Designing a minibinder for a Flavobacteriales CYTH domain

How can a small protein cover a patch of leucine, isoleucine and phenylalanine while accommodating the polar and acidic groups around it? That is the problem posed by this site on a CYTH domain-containing protein from Flavobacteriales. All structures and binding effects here are computed, not measured.

Target sequence: MPIEIERKYLVHKHLLPKLEVFQYHSIIQGYLSSDPNLTIRIRLKNNKAFLTFKGKTTGISRTEIEIPVDVSVADELISSFELKTLVKKRYLIPFEEILIELDVFEGPLQGLILAEIELKSEGQEIVLPDWIADDVSDREEYYNSNLINS

Starting 64-residue binder: MDLEEAFKKFPAEQLKAKQEKIGDDIYLKINAKIKDENGKERKLYMKFKLNKKDLWDLLDKKKN

Predicted complex (target, then binder):
């Protein structure tokens, strides 16, 4: 399993580019378990669904297994366990030699916008656009499992 | 790759996975022990049918 290294940022909303020119994914997700020792997430992404299992983080690594499931399985899991869900559009914004994933939240979290960038290594230097603000990668209030309960 | 084997990366006391083939369909059973927000232990059980097409694409991706 590859190690995912990512940074999460706030944005300067007034400096954002026009989002309508970019591709996006519609995302609905919930958590069957928010236990940091065994996180279990169900995510609907466009027409597809995924069930993800994440173990305890040890150093820079974390066991992760992601299984594609039918949309009907995702619907049943959300319904049967009465899961709270978060809803967002994830825009794919190329900038320099990176791809920025801009999450525009909807529903109860409407107004929140977060940017995520996946790095190839911890030391990777990147050029950021002027609309990227504070790095919030280590701030727990911006973890999806915490946002879903706000 | 066998999903039962993949899930052995998790401690057995925390998560057990069993794959069952019934006819041409494959099912996955998950038994997990999790802690809720109050620290109370809960057991989680799921059984669902796997989508062979999407699982095949996943296995092809991992062959690299």
């Amino acid at each position: 399993m590859p190690i995912e290294i990512e940074r999460k940022y706030l944005v300067h909303k007034h400096l954002l580019p026009k989002l309508e020119v970019f591709q996006y994914h519609s995302i609905i997700q919930g958590y069957l378990s928010s236990d940091p020792n065994l996180t279990i997430r169900i995510r609907l992404k466009n027409n597809k669904a995924f069930l993800t299992f994440k173990g305890k983080t040890t150093g820079i690594s974390r066991t992760e297994i992601e299984i594609p499931v039918d949309v009907s399985v995702a619907d049943e899991l959300i319904s049967s366990f009465e899961l709270k869900t978060l809803v967002k559009k994830r825009y794919l914004i190329p900038f320099e030699e990176i791809l920025i994933e801009l999450d525009v939240f909807e529903g109860p979290l409407q107004g929140l916008i977060l940017a995520e960038i996946e790095l190839k290594s911890e030391g990777q230097e990147i050029v950021l656009p002027d609309w990227i603000a504070d790095d919030v990668s280590d701030r727990e209030e911006y973890y999806n499992s915490n946002l879903i309960n706000s | 790759m066998d999903l039962e084997e993949a899930f052995k990366k998790f401690p057995a006391e925390q998560l057990k996975a069993k794959q069952e083939k019934i006819g041409d369909d494959i099912y996955l059973k998950i038994n997990a022990k999790i802690k809720d927000e109050n620290g109370k232990e809960r057991k989680l059980y799921m059984k669902f049918k796997l989508n062979k097409k999407d699982l095949w694409d996943l296995l092809d991706k991992k062959k690299n």

Each candidate is made from, and compared with, the parent sequence, meaning the best design so far. Swaps are always in the binder.

Binder I30 rests on target F53, and A32, on the same strand, grazes target L38 and I40. Is predicted binding up, down or flat after I30P and A32R?

Far down, with no reliable bound structure. Proline may disrupt the strand, or arginine may crowd a greasy spot with charge.

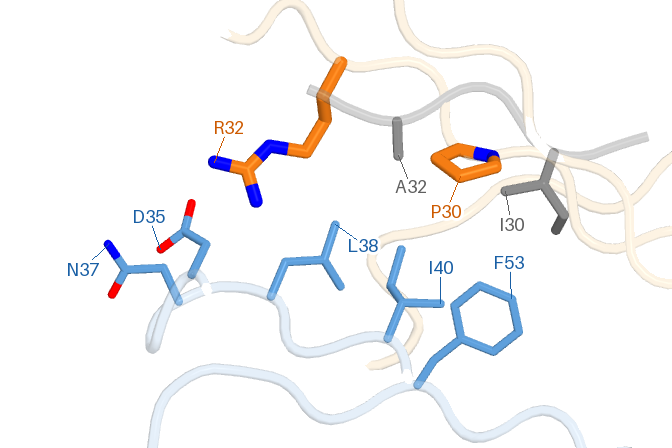
I30P and A32R overlaid on the parent pose near target L38, I40 and F53, with old side chains gray, new ones orange and target residues blue. In every panel, a dashed line is a polar contact in that particular model; a bond that most other predictions lack is treated as absent in the text.

Binder E4, in the helix, has no lasting target contact. How does E4K affect predicted affinity?

It decreases sharply, and the binder finds no dependable pose. The contacts do not explain why.

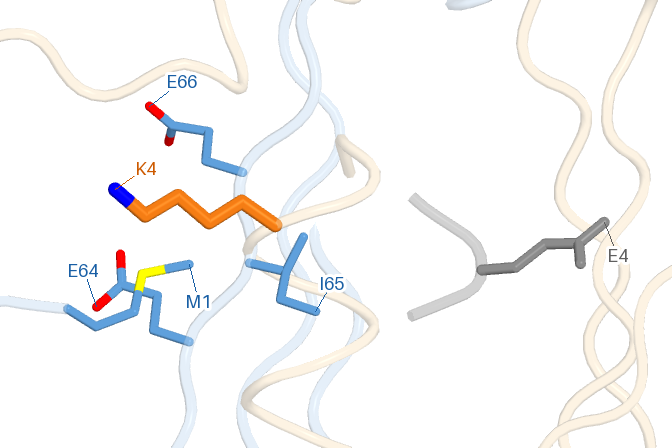
E4K overlaid on the parent pose near target M1, E64, I65 and E66.

Binder D54, in the last strand, lies against target P68. Does D54K leave predicted affinity intact?

No, it drops. The lysine only brushes target D70, so losing the P68 contact may outweigh any attraction between the charges.

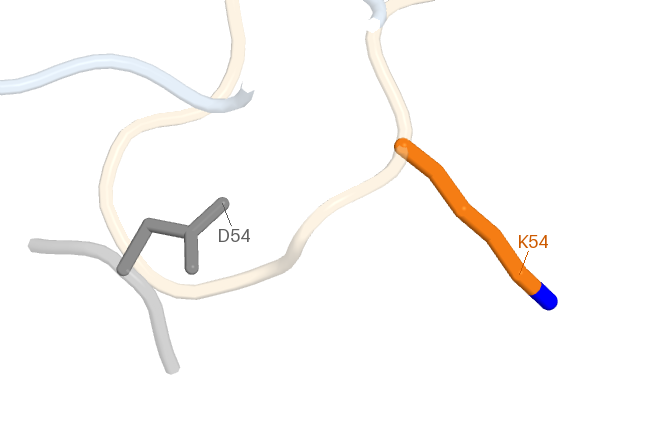
D54K, with the old binder overlaid on the new pose.

Binder F7 presses on target F53, I65 and I67, while the K35 backbone hydrogen-bonds to target D35. True or false: F7Y with K35M is predicted to favor binding?

False; the pair strongly disfavors it, leaving no credible pose. Tyrosine may push a hydroxyl into a nonpolar cluster, though losing the lysine could also matter.

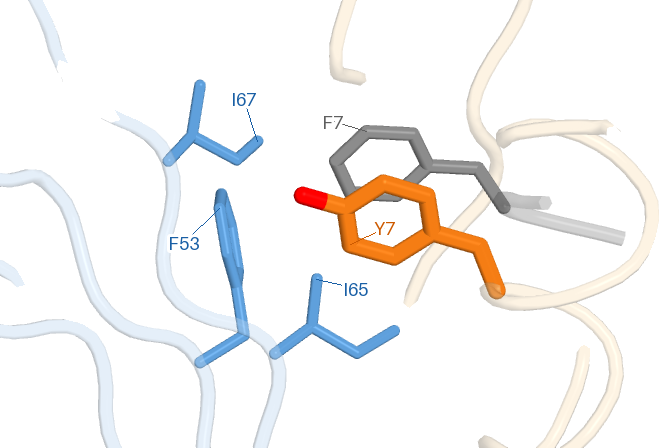
F7Y with target F53, I65 and I67.

Binder loop residue F10 spans target L38, F53, K54, G55, T63 and I65, and strand residue L15 touches L38 and F53. What happens to binding with F10L and L15V?

It is predicted to deteriorate greatly. V15 keeps both partners, but L10 reaches only F53, T63 and I65, and hydrogen bonds to target D35 and N37 vanish. The smaller side chains probably underfill this surface.

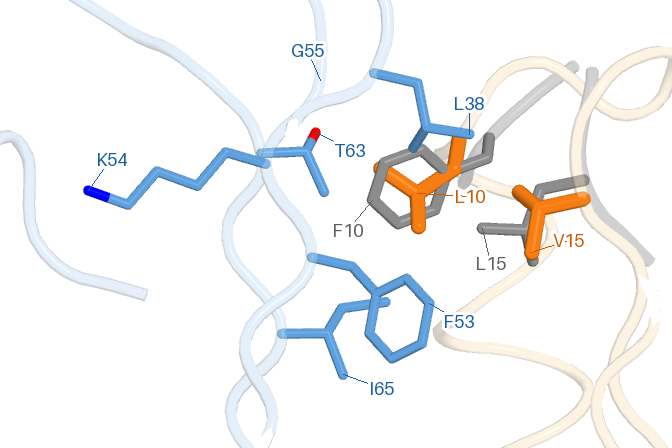
F10L and L15V with target L38, F53, K54, G55, T63 and I65.

Binder A6, in the helix, grazes target I65, and loop residue A12 has no stable partner. After A6Y and A12N, is modelled binding up, down or flat?

Up, and this candidate becomes the parent sequence. Y6 covers target I65 and I67 and hydrogen-bonds to the E66 backbone. N12 bonds to the target N37 backbone, while binder Q14 switches from there to target D35. Either swap could supply the gain, since both add contacts.

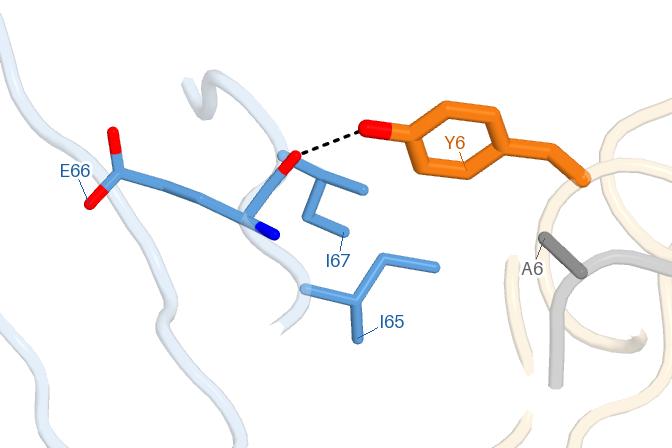
A6Y with target I65, E66 and I67.

Binder Q14 now bonds to target D35 and leans on L38, while strand residue N31 has no regular contact. What do Q14G and N31D do to computed affinity?

It decreases steeply. Neither new residue engages the target, and binder Y6 loses target E66 and I67. Removing the glutamine is a plausible cause, but this pair alone cannot establish that.

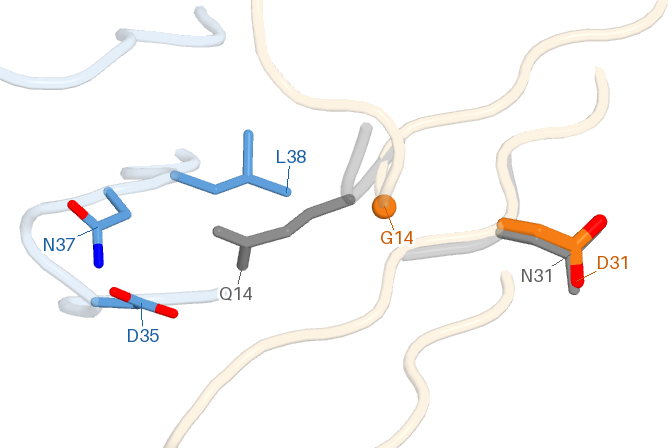
Q14G and N31D with target D35, N37 and L38.

Binder Y6 contacts target I65, E66 and I67, and N12 bonds to the target N37 backbone. Do Y6A and N12K leave predicted affinity intact?

No, it falls. A6 hardly reaches I65, and K12 finds no partner. The contacts gained with tyrosine and asparagine are gone, which likely explains the decline without separating their roles.

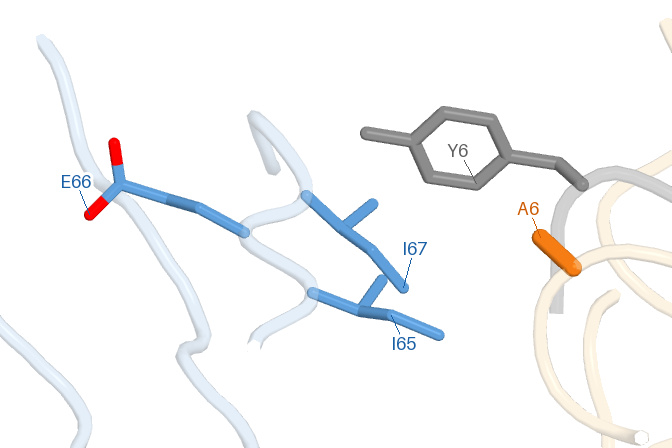
Y6A with target I65, E66 and I67.

Binder K35 makes its backbone bond to target D35, and D54 touches target P68, close to the like charge of D70. True or false: K35V with D54I should favor binding in the model?

False; it is heavily disfavored, and no trustworthy complex emerges. Any relief of repulsion is apparently outweighed, though either swap could be responsible.

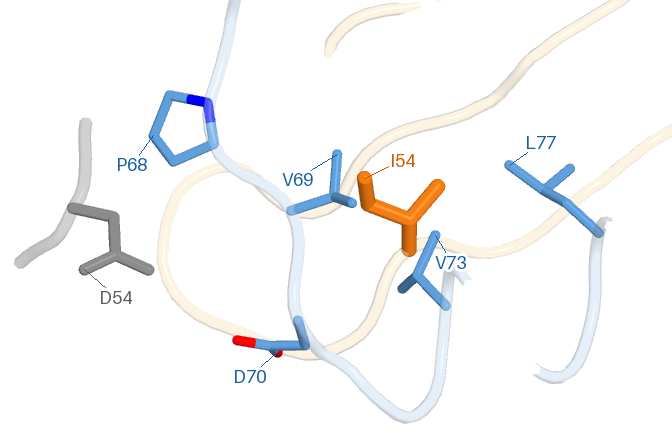
D54I overlaid on the parent pose near target P68, V69, D70, V73 and L77.

Binder loop residue K52 makes no sustained target contact. What becomes of binding with K52E?

It is expected to weaken. E52 makes no contact either, so long-range repulsion from the acidic site is only a guess.

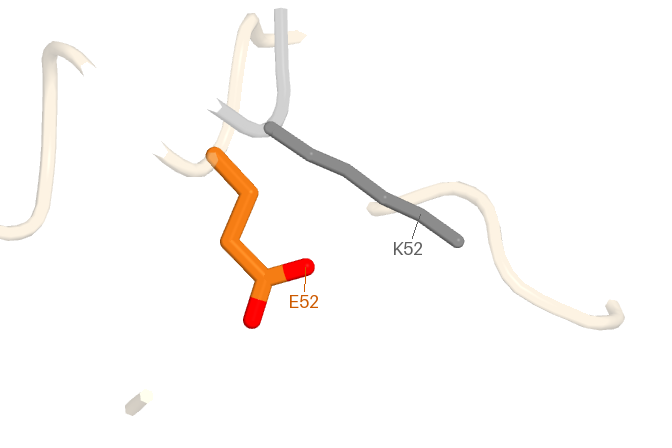
K52E, with no target residue near enough to draw.

Binder Q14 hydrogen-bonds to target D35 and touches L38. Up, down or flat: predicted binding after Q14G alone?

Far down. G14 holds nothing, and binder Y6 again loses target E66 and I67. This swap suffices for a large loss without N31D, probably by removing an anchor and loosening the loop.

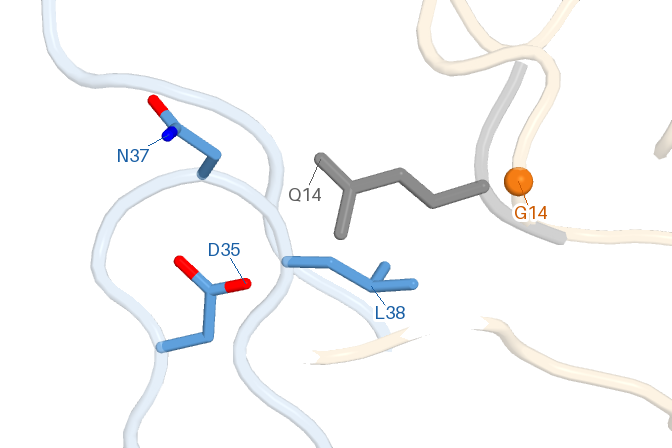
Q14G with target D35, N37 and L38.

Binder L59, in the last strand, has no consistent target contact. What is the effect of L59V on modelled affinity?

It increases, and this candidate becomes the parent sequence. V59 also stays off the target, but the pose shifts. Binder L3 meets target I67 as Y6 and F7 leave it, Y6 loses its hydrogen bond, and N12 and F10 gain target L38 and P2, respectively. Valine's preference for strands may help indirectly.

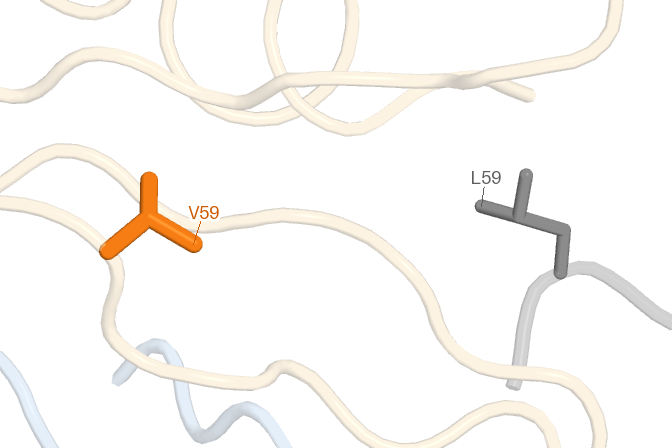
L59V, with the old binder overlaid on the new pose.

Binder strand residue N51 now only skims target D70. Does predicted affinity stay intact with N51D?

No, it plunges, and no convincing pose remains. The likely cause is a new negative charge beside the target's aspartate.

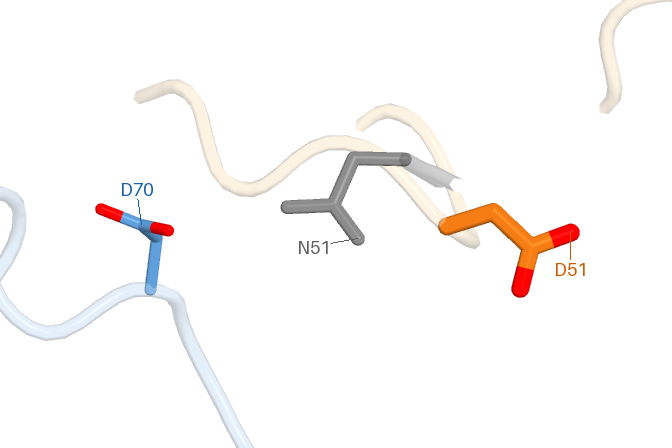
N51D overlaid on the parent pose beside target D70.

Binder N12 bonds to the target N37 backbone and touches L38, while strand residue I34 meets target S33. True or false: the prediction favors N12F with I34V?

False, by a wide margin. In a shifted pose, F12 takes the surface that binder F10 originally covered, and V34 adds target D35 and L38. The N37 bond disappears, however, along with contacts to target L51 and D70. The new packing may come at the expense of the overall fit.

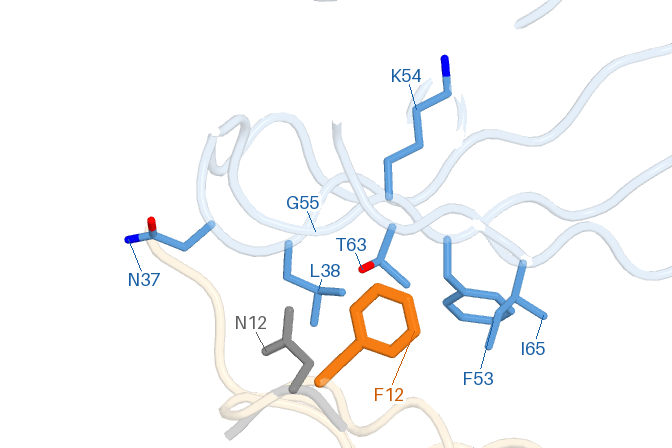
N12F with target N37, L38, F53, K54, G55, T63 and I65.

Binder Y6 lies on target I65, and N12 holds target N37 and L38. What happens to binding with Y6L and N12P?

It is predicted to worsen severely, with no well-defined pose. Proline cannot donate a hydrogen bond and may distort the loop, though losing the tyrosine could contribute.

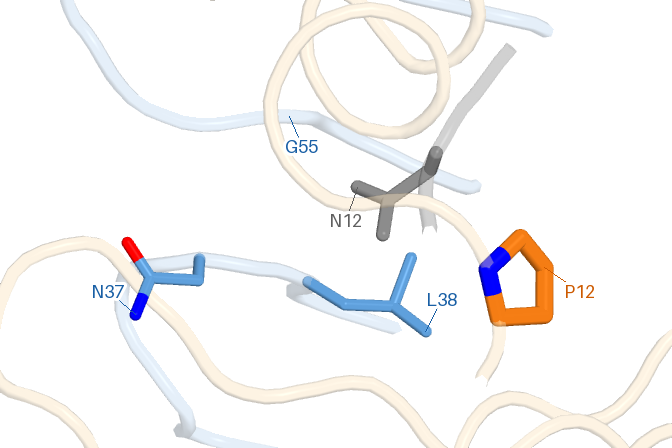
N12P overlaid on the parent pose near target N37, L38 and G55.

Binder K61, near the chain's end, forms a salt bridge with target E76 and touches S80 and F81. Is computed binding up, down or flat after K61S?

Essentially flat, so the parent sequence stays. S61 keeps only F81, while binder N51 gains a hydrogen bond to target D70. The salt bridge seems dispensable, perhaps because water competes for it.

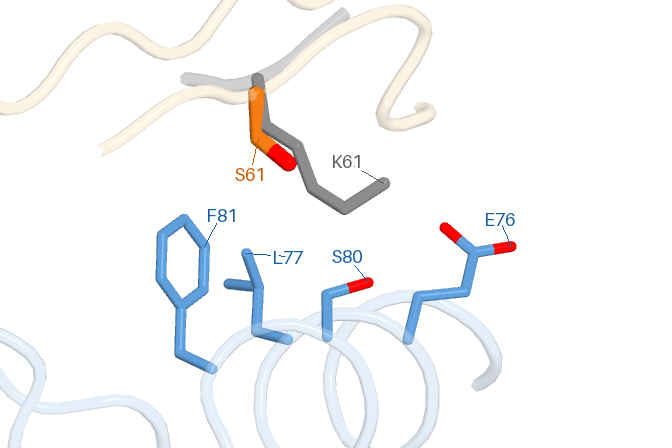
K61S with target E76, L77, S80 and F81.

Binder K35 bonds through its backbone to target D35, and strand residue L55 sits against target P68 and D70. How does predicted affinity respond to K35N and L55F?

It decreases. N35 keeps the backbone bond and adds another to D35, but the pose moves and F55 scarcely touches P68. The ring may fit poorly, although the swaps are not tested separately.

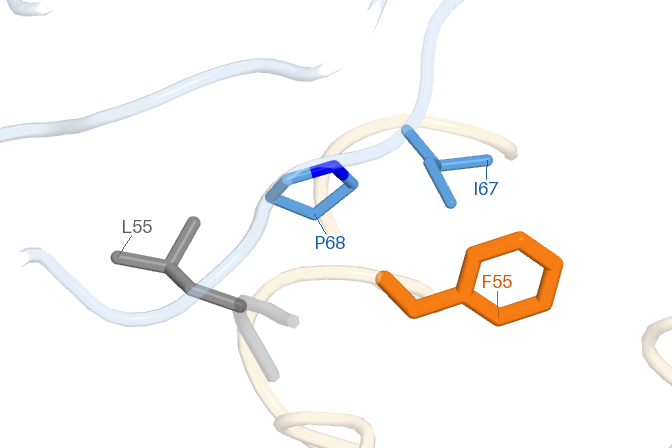
L55F near target I67 and P68, with the old binder overlaid on the new pose.

In the binder's last strand, D57 sits near the like charge of target D70, and L58 nestles against target V73, E76 and L77. Do D57S and L58G leave modelled affinity intact?

No, it drops greatly. Neither replacement holds the target, the pose shifts, and binder L55 loses target P68 and D70. Losing leucine's nonpolar surface probably costs more than removing the charge saves.

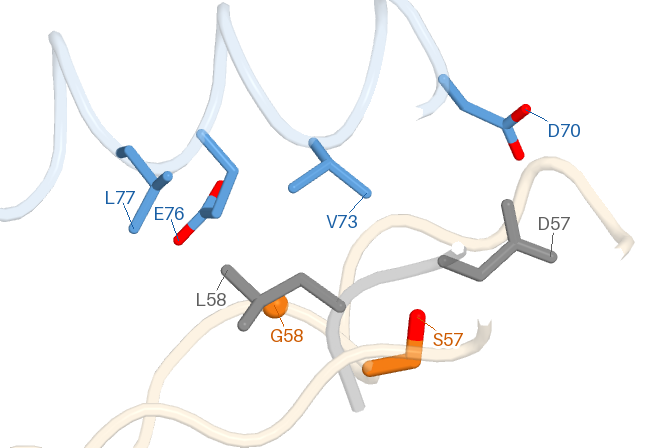
D57S and L58G with target D70, V73, E76 and L77.

The best design overall carries A6Y, A12N and L59V. It is predicted to bind far better than the start, with a confidently modelled interface.

Final binder sequence: MDLEEYFKKFPNEQLKAKQEKIGDDIYLKINAKIKDENGKERKLYMKFKLNKKDLWDLVDKKKN

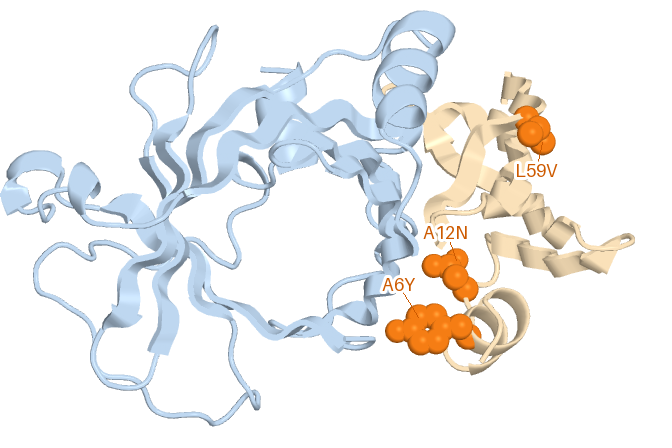
The final complex, with the target pale blue, the binder pale orange and side chains that differ from the start as orange spheres.

The predictions favor broad nonpolar coverage of this target. Binder L3, Y6 and F7 cover target I65 and I67, while F7, L15 and I30 gather on F53. Binder L44, M46, F48 and L58 cover the patch around target L32, L51, V73, L77 and F81. Binder W56 pairs its backbone with target P68 and D70, and valine is preferred to leucine at nearby position 59.

At the target's D35 and N37 loop, the favored design offers hydrogen bonds from binder N12, Q14 and the backbone of K35. The case is clearest for Q14, whereas the K61 salt bridge appears optional.

The predictions argue against new acids at binder positions 51 and 52, lysine at 4 or 54, and glycine at 14. Pairs of swaps that introduce proline or shrink the large nonpolar side chains at the interface also fare poorly, and extra local contacts offer no assurance when the rest of the binder shifts.